Fitting a minibinder to a clostridial hydrogenase

A histidine on a loop marks one edge of the site considered here, on a hydrogenase from Clostridia. Beside it lies a patch of leucines, a methionine and a phenylalanine, bordered by polar and charged side chains. The binder is a helical protein of 69 residues. Every structure and outcome below reflects a computed view of the interface, and none is a laboratory measurement.

Target sequence: MKTEKIKIIGCGNPLASDDGVGAYIIGELKKLKLPRNVEAVEAGNNPLSLLDLIQNTKKVIIVDAVKGHGPPGKVYRLKPRELEKCEKSISLHRLEIKQILEMAKKLFPDRTPEEIIIIGVEAKDLTPFKMKLSEPVKKAVPQIIEAVLKEITS

Starting binder sequence: PRLLSKEEREELREEFKRELEEKLKRKGLEHDPKARKNMEKVLDVFAEMMKHLDKENARQLMRILVKLA

Folding the sequences together gives this model.
Amino acid sequence: MKTEKIKIIGCGNPLASDDGVGAYIIGELKKLKLPRNVEAVEAGNNPLSLLDLIQNTKKVIIVDAVKGHGPPGKVYRLKPRELEKCEKSISLHRLEIKQILEMAKKLFPDRTPEEIIIIGVEAKDLTPFKMKLSEPVKKAVPQIIEAVLKEITS
Amino acid sequence: PRLLSKEEREELREEFKRELEEKLKRKGLEHDPKARKNMEKVLDVFAEMMKHLDKENARQLMRILVKLA
Repeated sequence: MKTEKIKIIGCGNPLASDDGVGAYIIGELKKLKLPRNVEAVEAGNNPLSLLDLIQNTKKVIIVDAVKGHGPPGKVYRLKPRELEKCEKSISLHRLEIKQILEMAKKLFPDRTPEEIIIIGVEAKDLTPFKMKLSEPVKKAVPQIIEAVLKEITS
Repeated sequence: PRLLSKEEREELREEFKRELEEKLKRKGLEHDPKARKNMEKVLDVFAEMMKHLDKENARQLMRILVKLA
């Protein structure tokens, strides 16, 4: 039973334009009837919360804005090791998602999920203090939701 | 926010060690070799991660690790 839990985790800063896409997707998913073993939560704009949130899960699906050198609004399905190919976040004084996931596996291997997938969306606008998604990211929302729901049933 | 000095990292490491030892005492594991080995592993990872963190984030990491340990 504990090994069946799936968490969908939205990362990023909801006050920084497209960096708020994770929070936006979590809000949309909560309007749906998710399976009983699936929980949707926000990690907020500091990914250290991931260390706690991923404990005792079978699978984790992270939704986050990325700079992956593709067109704005492109949806990616990434494993944690593929995050190296994306540009880092704008803050250099905090750990990145990849580092947090590696620390979790090193320190708590028996409680860390065996499967972690990142559903990334190519950001266009990261303007601070703007609570609006750019048009290409907004248009990608149905595709992001579809990608997330597909991971739940895999 | 700025990265921690070596002195600040040493102070936080000692603070973290005291908190972990207190947690082991409450669990009755103060002298359990496996628990103490795990505690040292957590301390070493924290010390390495602090090299990349400001004070606020280092303290947040410490609180999460105390909870999870």

In the starting design, the binder's third helix lays Leu61, Ile64, Leu65 and Leu68 across the target's Leu48, Leu51, Met103 and Phe108. Its second helix runs past target Lys106 and Leu107, while the loop joining these helices meets target His93, Arg94 and Leu95. Changes are always made in the binder. Each variant is compared with the parent, the best design so far, and its changes are carried forward only if it is predicted to bind better.

L53A is predicted to bind more weakly than the parent. Leu53, in the binder's connecting loop, rests against target Arg94 and Leu95, whereas alanine keeps no steady contact. Binder Asp54 also stops packing against target His93, although binder Met49 now reaches target Gln99. A methyl group is probably too short to seat this loop, and leucine stays.

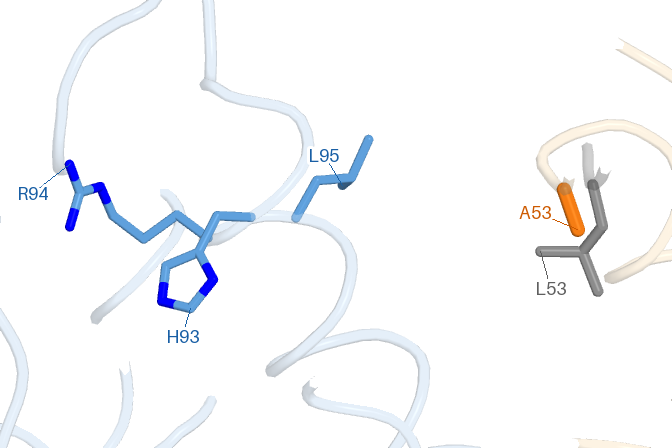
L53A near target His93, Arg94 and Leu95, with the old side chain in gray, the new one in orange and the target residues in blue. Dashes in these pictures mark polar contacts in a single prediction; the text goes by what most predictions agree on, which may be fewer bonds.

The M49A variant is predicted to leave the binder far better able to bind the target. Methionine at this position in the second helix packs against target Leu95, while alanine only grazes Leu95 and Met103. The contacts alone do not explain the gain, though removing a bulky side chain may let the surrounding surfaces settle together. This variant becomes the parent.

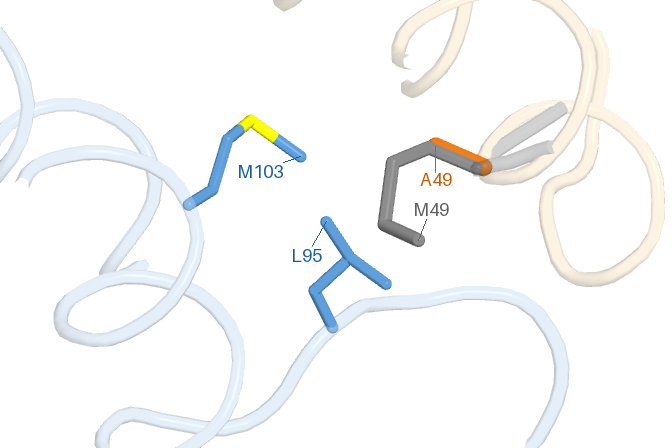
M49A beside target Leu95 and Met103.

Against the target, K67Q is expected to make for a worse binder. Lys67, on the binder's third helix, lies against target Asp52 and forms a salt bridge with it. Neutral glutamine hardly touches the aspartate, which suggests that the charge pairing matters. Lysine is retained.

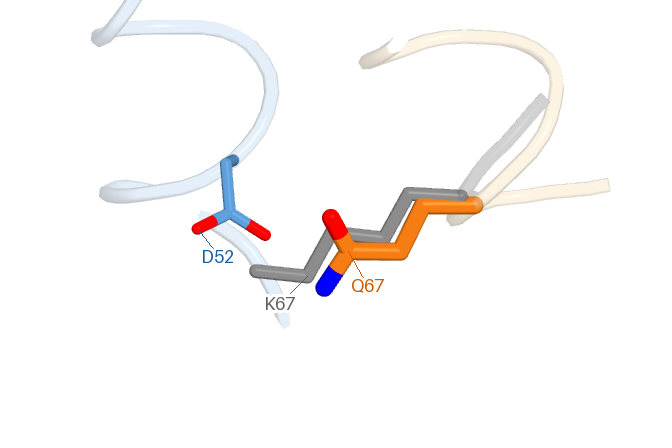
K67Q beside target Asp52.

Together, V45K, Q60L, L61R and L65P are predicted to render the binder far less potent than the parent at binding the target. In the parent, Val45 meets target Met103, Lys106 and Leu107, Gln60 hydrogen bonds to target Asn46, and Leu61 and Leu65 cover the hydrophobic patch. The variant cannot be placed reliably on the target. Charges on a nonpolar face and a proline within a helix are both plausible causes, but their effects cannot be separated.

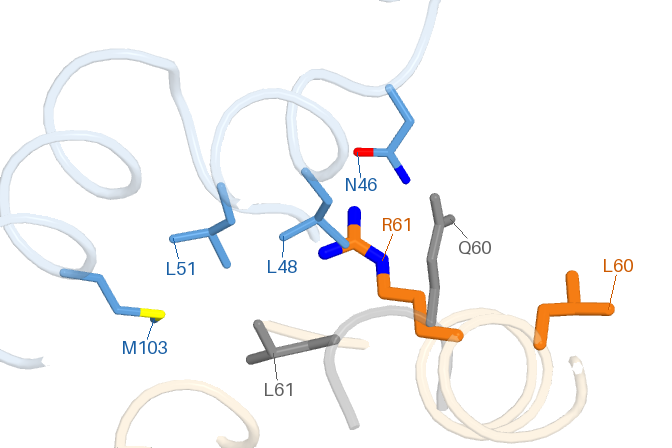
L61R and Q60L, with the variant laid onto the parent's pose, near target Asn46, Leu48, Leu51 and Met103.

The combination of R2L, A49V, L65W and K67R, compared with the parent, is predicted to reduce affinity greatly. No dependable binding arrangement emerges, so the new contacts are unknown. Tryptophan may crowd the space that binder Leu65 fills against target Leu51 and Phe108, and valine restores some bulk at binder position 49, but no single change can be blamed.

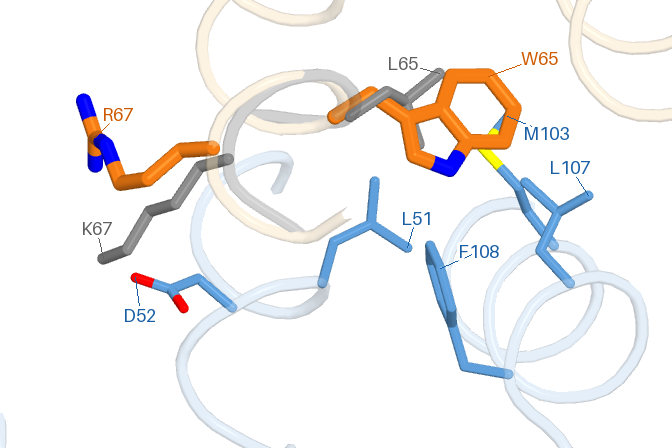
L65W and K67R, superimposed on the parent's pose, near target Leu51, Asp52, Met103, Leu107 and Phe108.

The L61I mutant is expected to bind far less avidly than the parent. Leu61, on the binder's third helix, contacts target Leu48 and Met103. Isoleucine keeps these partners and adds target Leu51, while binder Leu68 loses touch with target Asp52. So modest a rearrangement hardly accounts for the large effect. Perhaps branching next to the backbone alters how the helix sits.

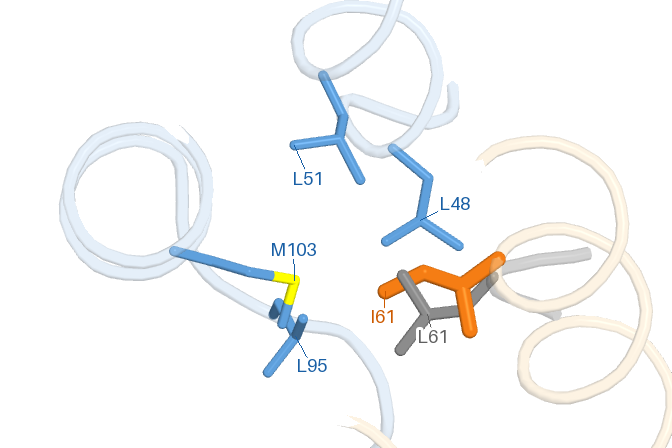
L61I among target Leu48, Leu51, Leu95 and Met103.

L53F, set against the parent, gives much weaker computed binding. The phenylalanine in the connecting loop still meets target Leu95 but no longer Arg94, and binder Leu3 parts from target His93. A broad, rigid ring may fit poorly where the loops meet, even though it is hydrophobic like the leucine it replaces.

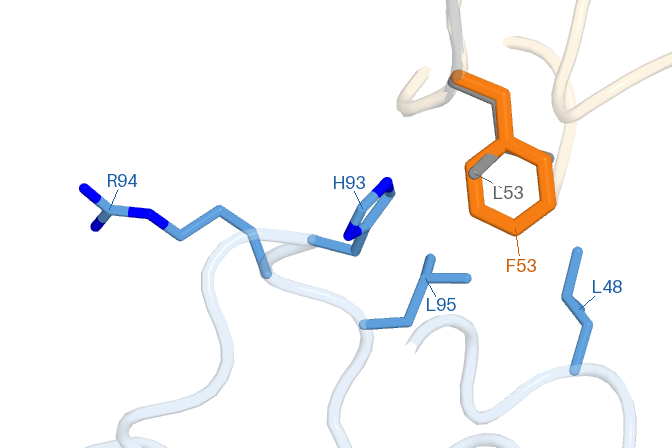
L53F near target Leu48, His93, Arg94 and Leu95.

The I64T variant is modelled as less able to bind the target. Ile64, on the binder's third helix, spans target Leu48 and Leu51. Threonine reaches only Leu51, and binder Lys67 no longer packs against target Asp52. A smaller side chain bearing a hydroxyl probably covers these two leucines less well, and isoleucine is kept.

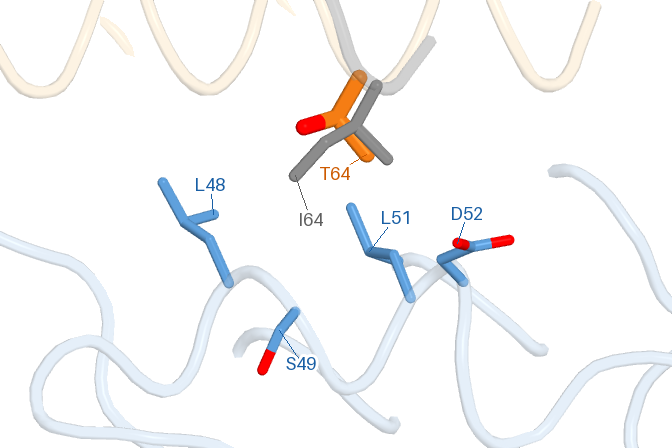
I64T near target Leu48, Ser49, Leu51 and Asp52.

Against the target, N38H is predicted to make for a better binder. Asn38, on the binder's second helix, has no lasting partner across the interface. Histidine hydrogen bonds to the backbone of target Leu107 and leans on Phe108, and binder Lys41 gains contact with Leu107 as well. A ring that is both flat and polar seems well suited to extending this edge of the interface. N38H joins M49A in the parent.

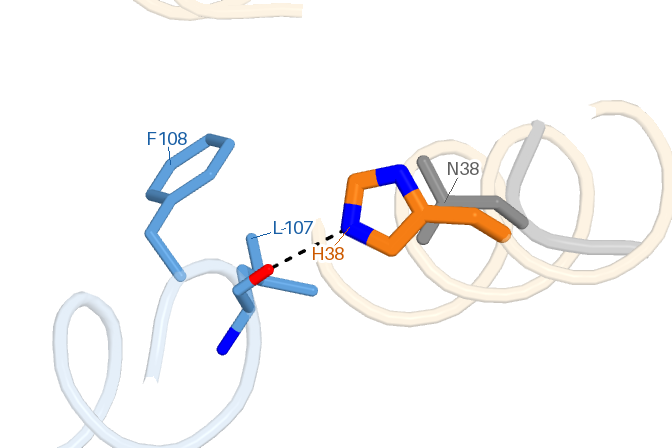
N38H beside target Leu107 and Phe108.

Q60W is expected to render the binder less potent than the parent at binding the target. Gln60, on the binder's third helix, hydrogen bonds to target Asn46 and lies against Leu48. Tryptophan touches the same residues but makes no hydrogen bond. Its extra surface apparently does not repay the loss of the polar interaction, so glutamine remains.

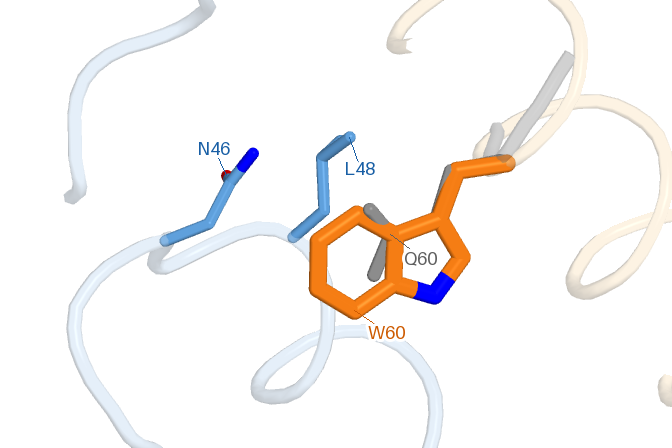
Q60W beside target Asn46 and Leu48.

K41L, compared with the parent, is predicted to roughly preserve affinity. Lys41, on the binder's second helix, hydrogen bonds to the backbone of target Lys106 and lies along Lys106 and Leu107. Leucine keeps only the Leu107 contact. Either the hydrogen bond contributes little, perhaps because water competes for it, or leucine's nonpolar contact makes up the difference. The parent keeps its lysine.

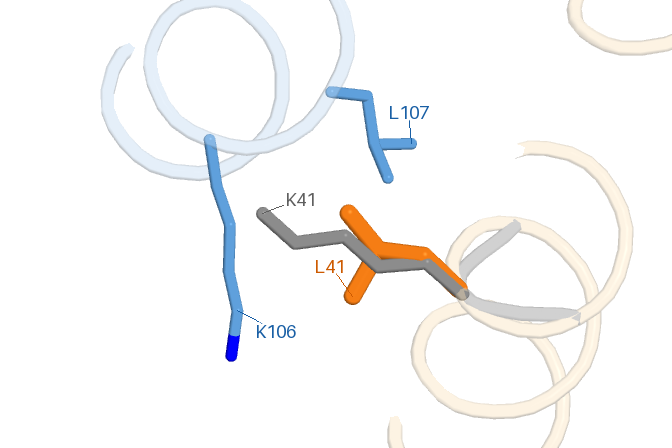
K41L beside target Lys106 and Leu107.

The mutant carrying R2K, L3R, H52Y and L65F is expected to bind far less avidly than the parent. Near the binder's amino terminus, positions 2 and 3 both lose touch with target His93. Binder Tyr52 makes a backbone hydrogen bond with target Arg94, and Phe65 adds target Leu107 to its partners. However, binder Asp54 loses its backbone hydrogen bond with His93, while binder Leu61 and Leu68 part from target Met103 and Asp52, respectively. The scattered losses suggest a disturbed fit that cannot be traced to one change.

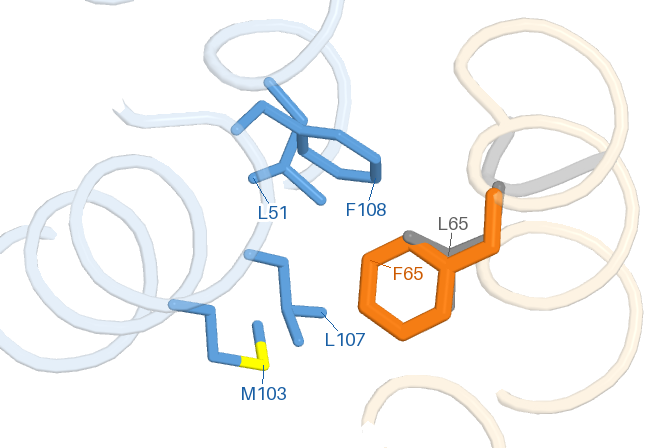
L65F among target Leu51, Met103, Leu107 and Phe108.

P1S, E19R, K37A and H52Q, set together against the parent, give stronger computed binding. Binder Pro1 only brushes target His93, whereas serine hydrogen bonds to it. At the end of the binder's second helix, His52 skims target His93 and Arg94, but glutamine hydrogen bonds to the Arg94 backbone and to target Gln99 while resting on Leu95. Positions 19 and 37 have no lasting target contact before or after. The new hydrogen bonds are a plausible source of the gain, although no change is tested alone. All four pass into the parent.

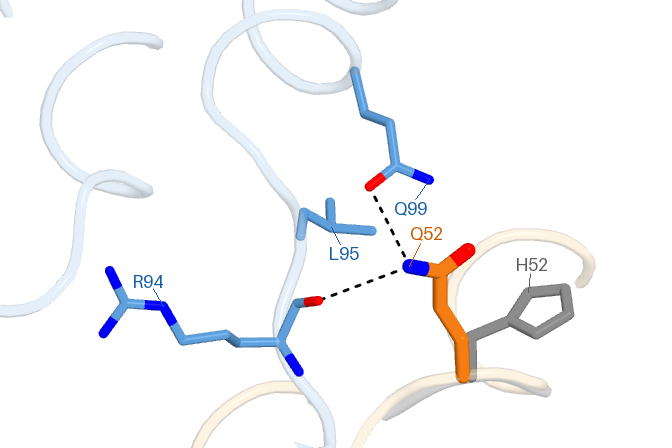
H52Q near target Arg94, Leu95 and Gln99.

The L53M variant is predicted to leave the binder about as able to bind the target as before. Methionine keeps the loop's contact with target Leu95 and trades Arg94 for Leu48. Hydrogen bonds from binder Gln52 to target Arg94 and from binder Gln60 to target Asn46 disappear, perhaps offset by the new packing. A flexible side chain near leucine's size seems to fit where alanine and phenylalanine do not. With no gain, leucine stays.

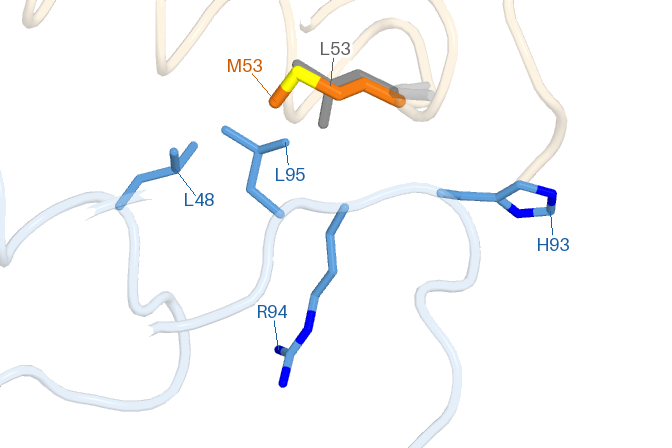
L53M near target Leu48, His93, Arg94 and Leu95.

L3H, K41G, V45Y and L65I together make for a far worse binder in the prediction. Binder positions 3 and 41 lose their hold on the target, while Tyr45 keeps valine's partners and Ile65 touches target Leu107 as well as Phe108. Binder Ser1 and Gln52 lose hydrogen bonds to target His93 and Arg94, and binder His38 leaves Phe108. Glycine may loosen the second helix and tyrosine may push it outward, but neither effect is isolated.

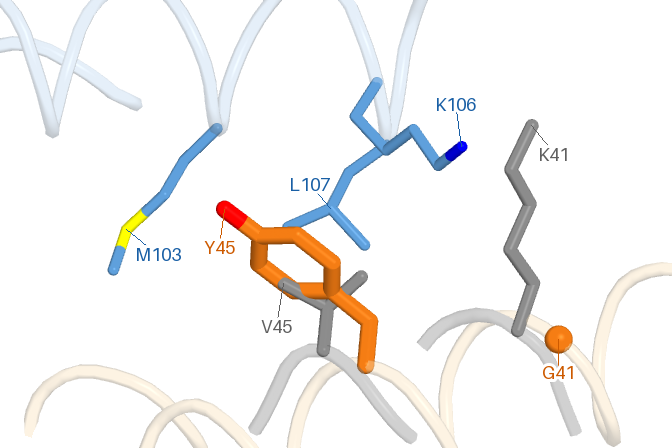
V45Y and K41G near target Met103, Lys106 and Leu107.

V42W, L53F, L61Y and L68A are jointly predicted to render the binder far less potent at binding the target, and the complex has no trustworthy arrangement. All four original residues contact the target, including binder Val42 against target Leu107. Three become large aromatics and the fourth shrinks, which probably spoils the match in shape. L53F is already unfavorable alone in an earlier parent, though its share here is unknown.

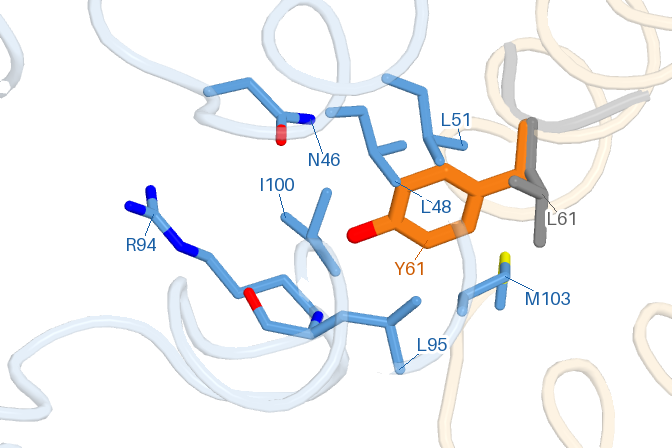
L61Y, with the variant overlaid on the parent's pose, near target Asn46, Leu48, Leu51, Arg94, Leu95, Ile100 and Met103.

L61Y alone, compared with the parent, is predicted to reduce affinity. Tyrosine retains target Leu48 but exchanges Met103 for Leu95. Binder Gln52 loses its hydrogen bond to target Arg94, and binder Lys67 its packing against target Asp52. Taken with L61I, this suggests that the position depends on leucine's particular shape.

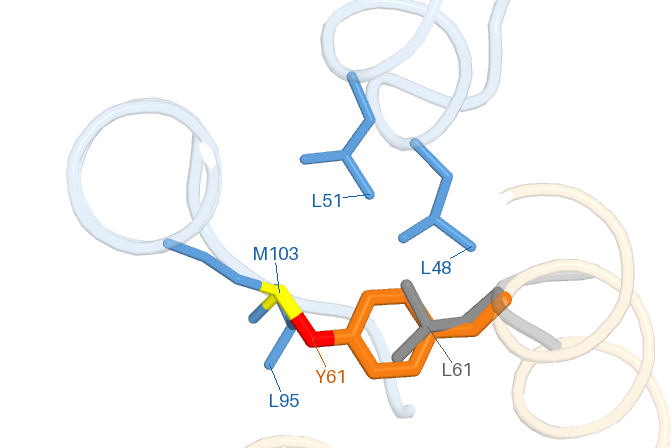
L61Y among target Leu48, Leu51, Leu95 and Met103.

The L68D mutant is expected to bind less avidly than the parent. Near the end of the binder's third helix, Leu68 nestles among target Leu51, Asp52, Gln55 and Phe108, and its backbone hydrogen bonds to target Arg111. Aspartate keeps that bond and the Phe108 contact and hydrogen bonds to Gln55, but it gives up Leu51 and puts a negative charge beside Asp52. Binder Lys67 also stops packing against Asp52. Repulsion and lost nonpolar contact probably outweigh the new hydrogen bond.

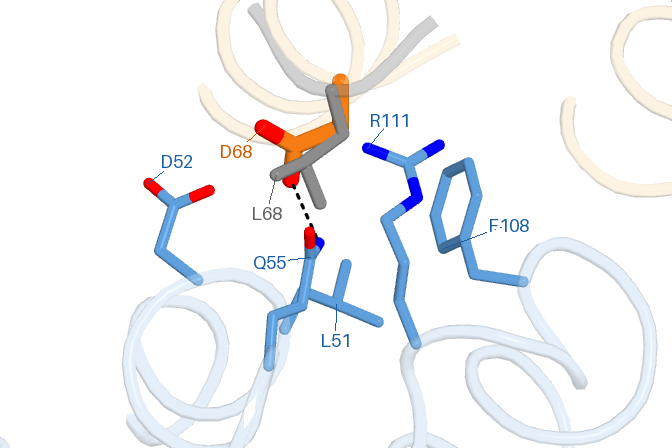
L68D near target Leu51, Asp52, Gln55, Phe108 and Arg111.

The best design overall carries P1S, E19R, K37A, N38H, M49A and H52Q. It is predicted to bind far better than the starting design, and its interface is modelled with confidence.

Final binder sequence: SRLLSKEEREELREEFKRRLEEKLKRKGLEHDPKARAHMEKVLDVFAEAMKQLDKENARQLMRILVKLA

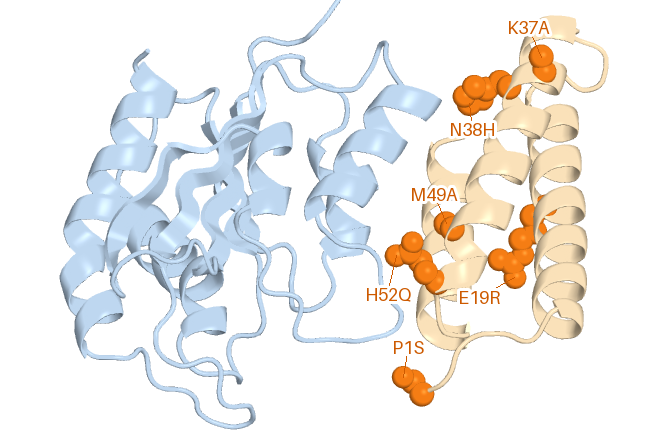
The whole final complex, with the target in pale blue, the binder in pale orange and the side chains that differ from the start as orange spheres.

For this target, the predictions favor a core of medium-sized aliphatic side chains. Binder Leu61, Ile64, Leu65 and Leu68 cover target Leu48, Leu51, Met103 and Phe108, with binder Val42 and Val45 against target Leu107. Binder position 53 does best with leucine or methionine beside target Leu95, and position 49 does far better with alanine than with methionine.

Around that core, they favor polar side chains with definite partners: binder Lys67 with target Asp52, Gln60 with target Asn46, and His38 with the backbone of target Leu107. Binder Ser1 and Gln52, favored as part of a group of changes, join Leu3, Asp54 and Asn57 in holding the target's His93 loop, while position 41 accepts lysine or leucine. The predictions argue against alanine or phenylalanine at binder position 53, tryptophan at 60, isoleucine or tyrosine at 61, a small polar residue at 64, loss of the positive charge at 67, and a negative charge at 68.